The target was a DUF1659 domain-containing protein from Phascolarctobacterium, possibly a single domain of it. Its site combined strands bearing basic side chains, neighbouring loops and a largely nonpolar helical surface.

Target sequence: MTINQQLIKRSLVINVEDGVNADGSTRTKSRTYSEIKEDSQVDKLFEAGNALAGLMANNMVNIMLNDRSELVEE

Starting antibody Fv: VH: QVQLVQSGAEVKKPGASVKVSCKASGYTFTDYNIHWVRQAPGQGLEWMGRILTSSGATKYAPRLQDRVTMTRDTSTSTVYMELSSLRSEDTAVYYCAREDEDNGVMLYWGQGTTVTVSS VL: DVVMTQSPLSLPVTLGQPASISCKSSQSLLNSDVIDLLNWFQQRPGQSPRRLIYEVSSRDSGVPDRFSGSGSGTDFTLKISRVEAEDVGVYYCMQYIRLPFTFGQGTRLEIK

The predicted pose of the binder on its target:
Amino acid sequence: MTINQQLIKRSLVINVEDGVNADGSTRTKSRTYSEIKEDSQVDKLFEAGNALAGLMANNMVNIMLNDRSELVEE
Amino acid sequence: QVQLVQSGAEVKKPGASVKVSCKASGYTFTDYNIHWVRQAPGQGLEWMGRILTSSGATKYAPRLQDRVTMTRDTSTSTVYMELSSLRSEDTAVYYCAREDEDNGVMLYWGQGTTVTVSS
Amino acid sequence: DVVMTQSPLSLPVTLGQPASISCKSSQSLLNSDVIDLLNWFQQRPGQSPRRLIYEVSSRDSGVPDRFSGSGSGTDFTLKISRVEAEDVGVYYCMQYIRLPFTFGQGTRLEIK
């Protein structure tokens, strides 16, 4: 029995600074891009995230992937 | 129920200025940025710029940057767009539009404000 | 600026028949080989624009599944599988890969 993992959705999440919370901690906000090419390489994803962050005018915190996969039997 | 309600129609002479308001309701005003887009009669859409409602920082289309000013008032949840040195080609319907929760592109639109510039 | 070119500019369609609208960009809308950044808007007569499709192919909430978007790079298409009376209006593509954001010149869909 062989179980495969099949990627069904990949989202790029860009987190940026957006002011200060009442307790003094950094407020953040995120933007999520969901129509990511499934075979995209992480260096290209990081490059894309930096380009998109450049449109936001906020200081970037990090760039994340959010992947959803189906486990399927062959 | 996100709602953007704009000020009423304006008639202006060339060389004057116009200031259009856009009052937001149904959400936390400083969480989402506002864009301005205009549409001349019988023509397509032109992006004018965007204001960050949290900080007031702006970016303008290069064609307009020397004549357009966008501001906001967080106490009234209102954004303003001012266009100076008006010309007849500035006759248009002016829209404000709020970004969506995710990708930051215009999802909710105001009803539009007609500005007529006539000599 | 990125130039967005739509065709046709006028699209008369019989009720119940399909419609197809082309949008071509002067530069690739594909960001670093990972995502194309193009939206479609609908403007019904006398109304504000409404976003239909974001990121090429994702329908917004409340948009009927007869609307579909496709394409990559510089060539994009909006399709309506069966045109209904409420589909009358002008359709705009918009790129958001770089500032200033730019729209196509619009395609007027009419019932003939």

All structures and outcomes here came from computation, and none was confirmed by experiment. Numbering is sequential along each chain rather than by an antibody scheme, and residues without a heavy-chain or light-chain label belong to the target.

The first mutant changed heavy-chain N to D at position 33 (CDR-H1) and light-chain R to Q at position 98 (CDR-L3). The asparagine had grazed K29 and R31, and the arginine L55. Binding was computed to be tighter, and this became the baseline. The aspartate formed salt bridges with K29 and R31, and heavy-chain E99 also reached K29, while the glutamine stayed marginal. Charge pairing was the likely reason, although the substitutions were made together.

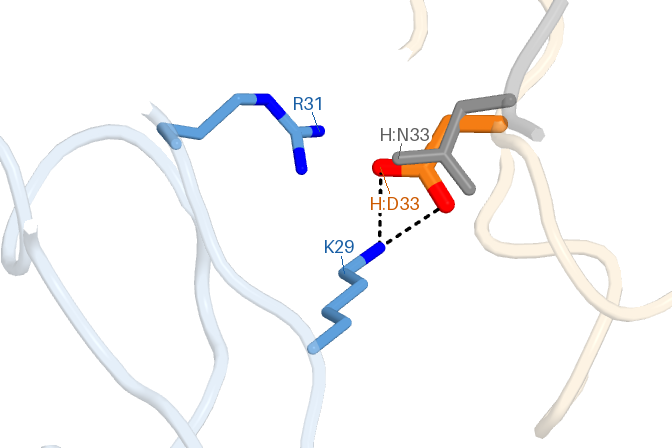
Heavy-chain N to D at position 33, with the old side chain gray, the new one orange and target K29 and R31 blue. These views use one predicted model apiece and draw its polar contacts as dashes; the text counts only contacts that most of the models share.

Heavy-chain D to W at position 33 replaced that bridging aspartate, alongside light-chain I to L at position 97 (CDR-L3), at the edge of L55. Introducing them brought a large decline in predicted binding. No reliable complex emerged, but a bulky, uncharged ring plausibly suited the basic patch poorly.

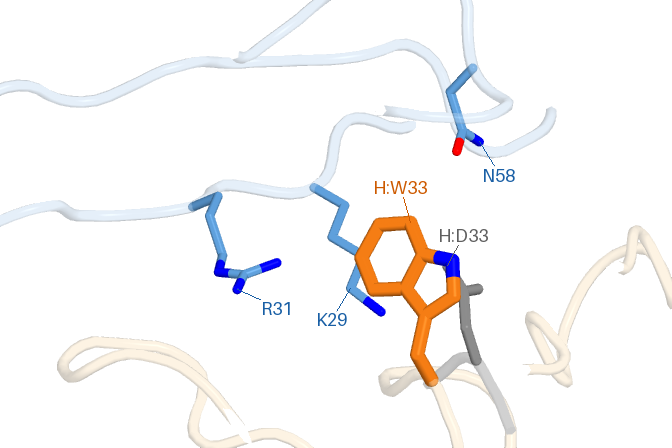
Heavy-chain D to W at position 33, with target K29, R31 and N58.

Light-chain D to Q at position 33 (CDR-L1) came with light-chain Q to W at position 98. The aspartate had paired with K44, and the glutamine had brushed L55. With both made, binding was likely to be poorer. The new glutamine only skimmed K37, the tryptophan found no stable partner, and heavy-chain D33 lost R31. New packing around L55, M56 and A57 apparently did not compensate, though the cause remained uncertain.

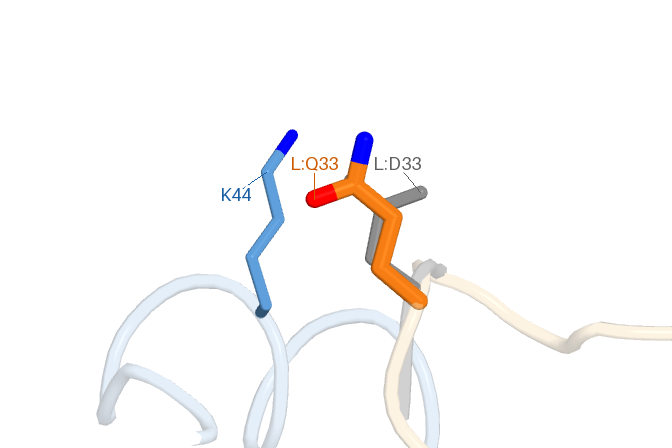
Light-chain D to Q at position 33, with target K44.

The next mutant combined light-chain E to V at position 55 (CDR-L2) and Y to K at position 96 (CDR-L3). The glutamate had rested against Y33 and E35 and hydrogen-bonded to the backbone of S34 and E35; the tyrosine had grazed Y33 and L55. The pair appeared detrimental to modelled binding. Valine retained only E35, and lysine scarcely reached L55. The backbone bonds, which a valine side chain cannot make, may have been the cost.

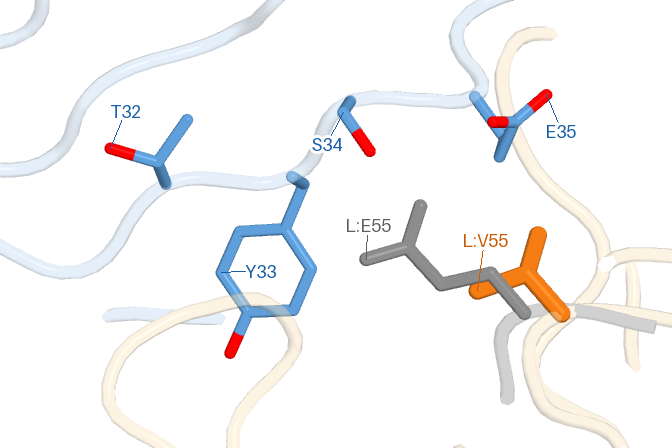
Light-chain E to V at position 55, with target T32, Y33, S34 and E35.

Heavy-chain N to H at position 103 (CDR-H3), lightly touching T32 and Y33, was paired with light-chain Q to F at position 98, beside L55. By prediction, they probably left the antibody binding far less tightly. The complex could not be placed with confidence, and the sparse earlier contacts did not explain why.

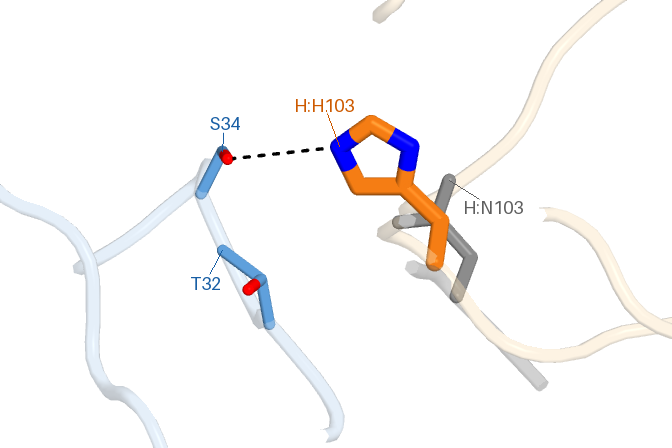
Heavy-chain N to H at position 103, with target T32 and S34.

Light-chain I to L at position 35 (CDR-L1) altered a side chain nestled against Y33, E35 and I36. Computed binding was essentially unaltered, and the baseline stood. Leucine met the same residues, suggesting that either aliphatic shape fitted.

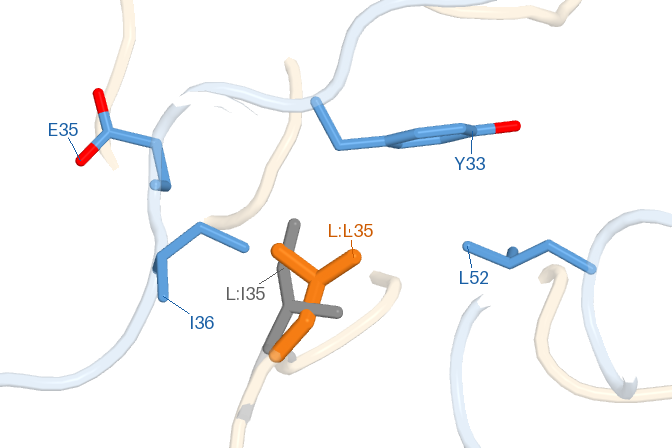
Light-chain I to L at position 35, with target Y33, E35, I36 and L52.

Also in CDR-L1, light-chain S to D at position 32 accompanied D to Y at position 36. The serine had lain against E47 and A48, and the aspartate had bridged to K37. Introducing both gave a steep decline in expected binding. There was no dependable structure, but placing an acid beside E47 and removing the partner of K37 could each have been unfavorable.

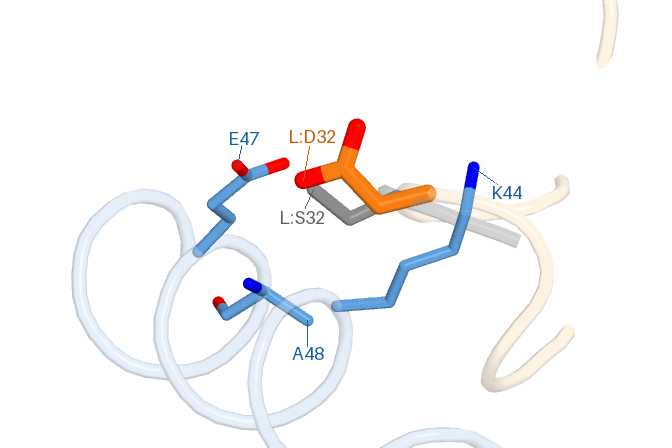
Light-chain S to D at position 32, with target K44, E47 and A48.

Light-chain I to V at position 35 shortened the residue against Y33, E35 and I36, while light-chain Y to R at position 96 replaced the ring near Y33 and L55. With these made, predicted binding was poorer. Valine lost Y33, arginine stayed peripheral, and light-chain D33 let go of K44. Either reduced packing or the added positive charge might have been responsible.

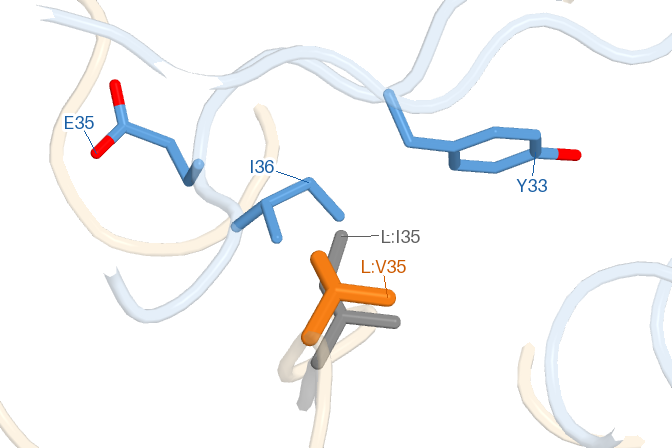
Light-chain I to V at position 35, with target Y33, E35 and I36.

Another mutant joined light-chain S to G at position 58 (CDR-L2) with I to L at position 97. The serine had hydrogen-bonded to E35, and the isoleucine had brushed L55. Together they appeared inconsequential for predicted binding and were not kept. Glycine lost the bond, leucine remained marginal, light-chain Y54 settled against E35, and heavy-chain contacts shifted. The serine's bond seemed dispensable or replaceable.

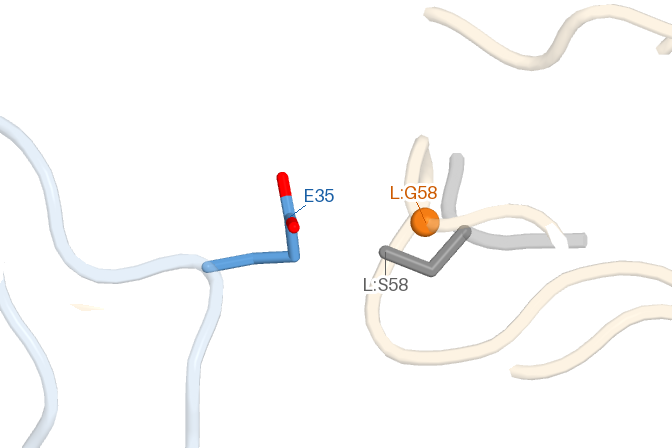
Light-chain S to G at position 58, with target E35.

Heavy-chain N to V at position 103, on the fringe of T32 and Y33, came with light-chain E to N at position 55, which had held the S34 and E35 backbone. They probably left the antibody binding less tightly, as modelled. Valine stayed peripheral, while asparagine touched E35 without the backbone bonds, and light-chain L37 lost Y33. Both replacements of the glutamate had thus lost the same bonds, suggesting that its reach and carboxylate mattered.

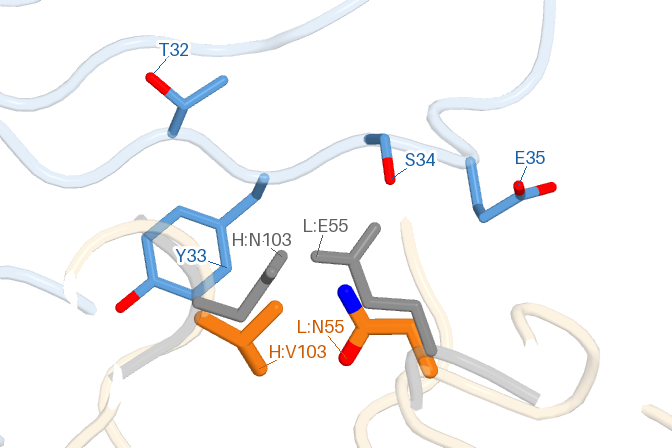
Light-chain E to N at position 55 and heavy-chain N to V at position 103, with target T32, Y33, S34 and E35.

Light-chain S to N at position 32, against E47 and A48, was combined with light-chain I to V at position 35, against Y33, E35 and I36. Binding was computed to be about the same, so the baseline remained. Asparagine kept the serine's partners, and valine kept only I36, while light-chain V34 gained I36 and A48. Valine's tolerance here cast suspicion on the arginine that had accompanied it earlier.

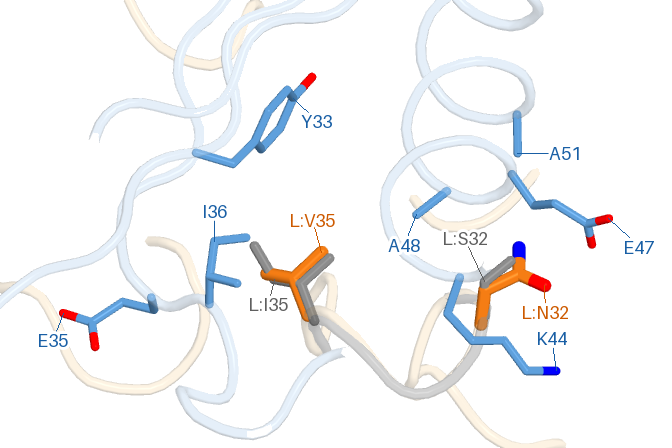
Light-chain S to N at position 32 and I to V at position 35, with target Y33, E35, I36, E47 and A48.

Light-chain N to L at position 31 (CDR-L1) replaced an amide that touched A48 and hydrogen-bonded to its backbone. Introducing it gave an improvement in predicted binding, and it entered the baseline. Leucine lay across A48, A51 and L52. Covering this nonpolar helical patch probably outweighed losing the hydrogen bond and the bridge from light-chain D33 to K44.

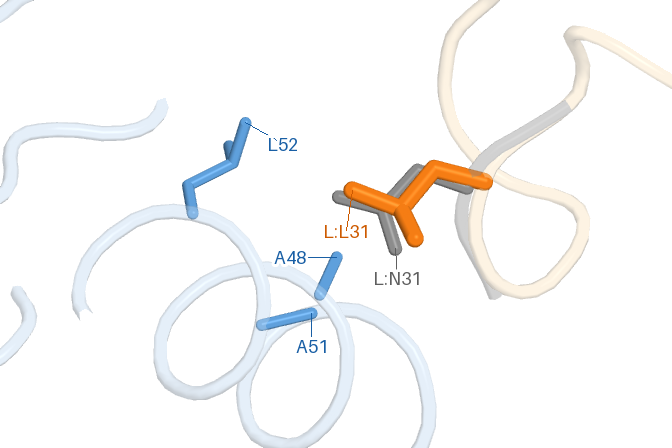
Light-chain N to L at position 31, with target A48, A51 and L52.

Light-chain S to K at position 32 and I to H at position 35 revisited the contacts with E47 and A48 and with Y33, E35 and I36, respectively. With both made, binding was expected to be poorer. Those contacts persisted and histidine bonded to the S34 backbone, but light-chain D36 lost its salt bridge with K37. That loss, or a polar ring in an aliphatic position, may have outweighed the new bond.

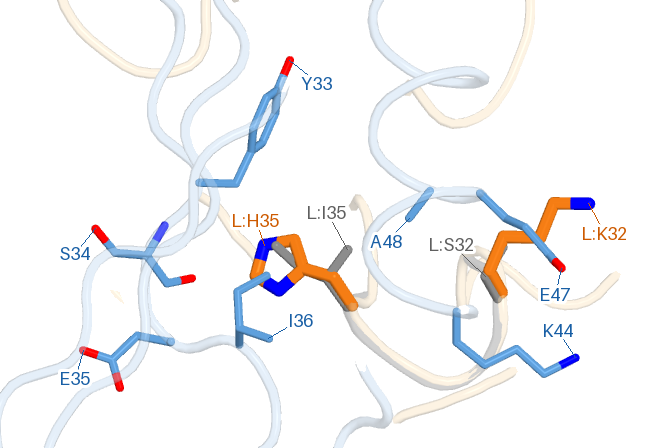
Light-chain S to K at position 32 and I to H at position 35, with target Y33, S34, E35, I36, E47 and A48.

At the same contacts, light-chain S to K at position 32 was then paired with I to R at position 35. This appeared severely detrimental to computed binding, and no trustworthy complex resulted. Only arginine in place of histidine distinguished it from the preceding mutant, suggesting that a long, charged side chain fitted especially badly there, at least alongside the lysine.

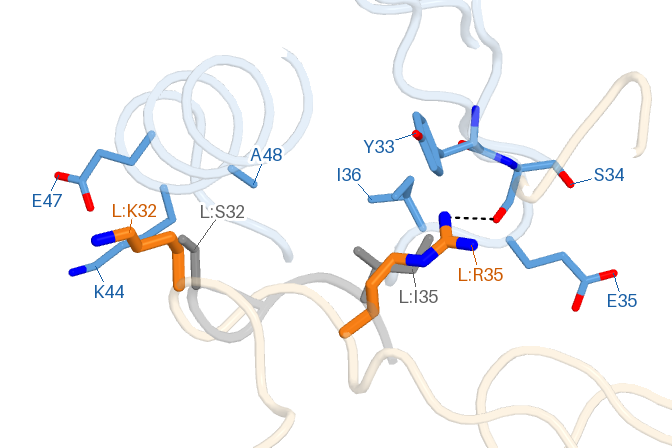
Light-chain S to K at position 32 and I to R at position 35, with target Y33, S34, E35, I36, E47 and A48.

Heavy-chain D to S at position 33 changed only the aspartate paired with K29 and R31. The prediction was that it left the antibody binding less tightly. Serine made no lasting contact, supporting the inference that a negative charge here had driven the first mutant's gain.

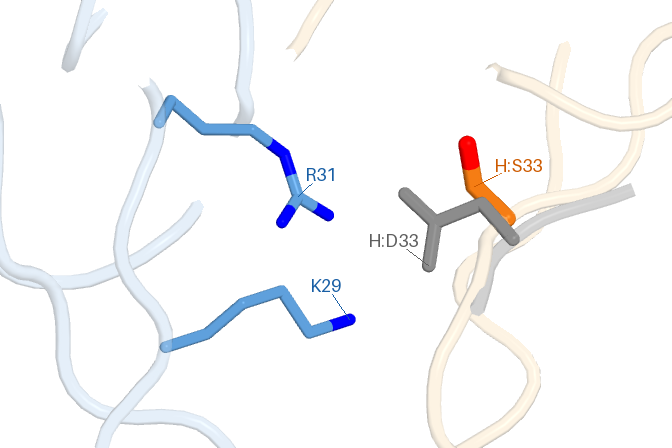
Heavy-chain D to S at position 33, with target K29 and R31.

Heavy-chain R to I at position 50 (CDR-H2) came with light-chain Y to N at position 96. The arginine had bonded to the L55 backbone while sitting near R31, and the tyrosine had grazed Y33 and L55. Tighter binding was computed, and both joined the baseline. Isoleucine had no steady partner and asparagine stayed marginal, but heavy-chain L52 reached N58 and heavy-chain K59 bonded to the G54 backbone. Relief of repulsion from R31 plausibly helped, even though heavy-chain D33 now lay near the like-charged D18. Neither substitution was tested alone.

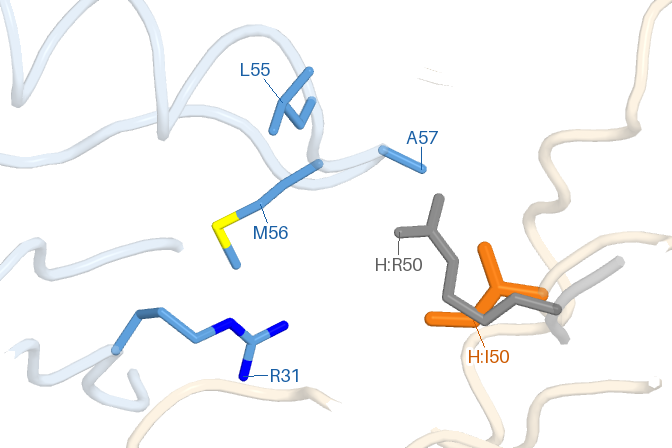
Heavy-chain R to I at position 50, with target R31, L55, M56 and A57.

Light-chain I to F at position 35 enlarged the side chain against Y33, E35 and I36. Introducing it produced a decline in predicted binding. The ring kept those partners and reached L12 and L52, while light-chain V34 traded S40 for I36 and A48. The added contacts did not explain the result, though crowding was possible.

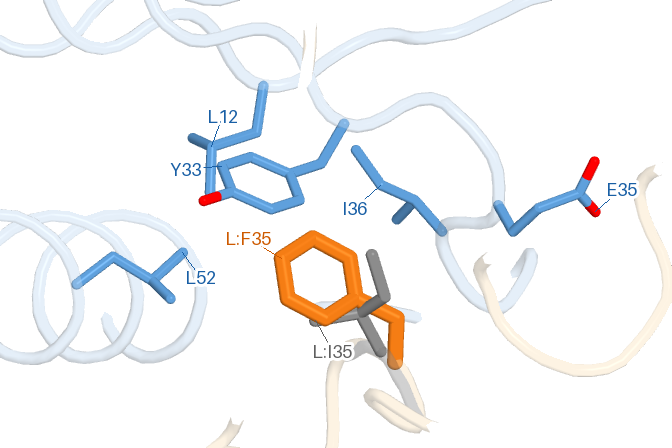
Light-chain I to F at position 35, with target L12, Y33, E35, I36 and L52.

The best design carried heavy-chain D33 and I50 with light-chain L31, N96 and Q98. It was predicted to bind far better than the start, with a confidently modelled interface.

Final sequence: VH: QVQLVQSGAEVKKPGASVKVSCKASGYTFTDYDIHWVRQAPGQGLEWMGIILTSSGATKYAPRLQDRVTMTRDTSTSTVYMELSSLRSEDTAVYYCAREDEDNGVMLYWGQGTTVTVSS VL: DVVMTQSPLSLPVTLGQPASISCKSSQSLLLSDVIDLLNWFQQRPGQSPRRLIYEVSSRDSGVPDRFSGSGSGTDFTLKISRVEAEDVGVYYCMQNIQLPFTFGQGTRLEIK

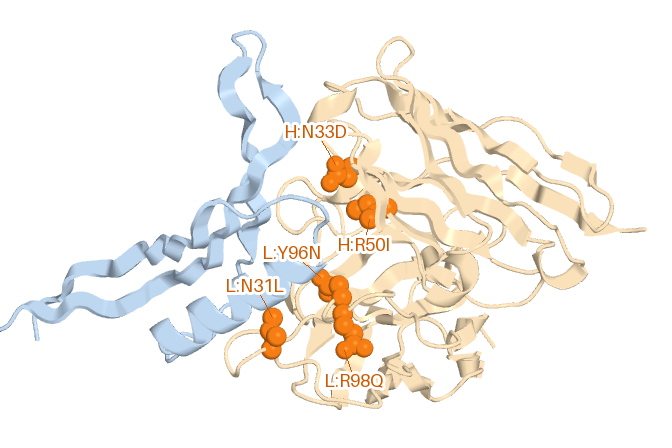
The whole final complex, with the target pale blue, the binder pale orange and side chains that differ from the start as orange spheres.

Overall, the predictions favored acids facing the target's basic strands: heavy-chain D33 and E99 against K29 and R31, and heavy-chain D31 against R27. On the helix they favored a nonpolar side chain, light-chain L31, over A48, A51 and L52. Single substitutions directly supported heavy-chain D33 and light-chain L31. Along the target loop, the preference was for a medium aliphatic residue, isoleucine or leucine, at light-chain position 35. Paired substitutions also argued for keeping light-chain E55 on the S34 and E35 backbone and light-chain D36 on K37.

The predictions disfavored removing those acids or putting an aromatic or basic residue at light-chain position 35, even where it added contacts. Less certainly, they disfavored a positive charge at heavy-chain position 50 near R31, basic residues at light-chain position 96 and large rings at light-chain position 98.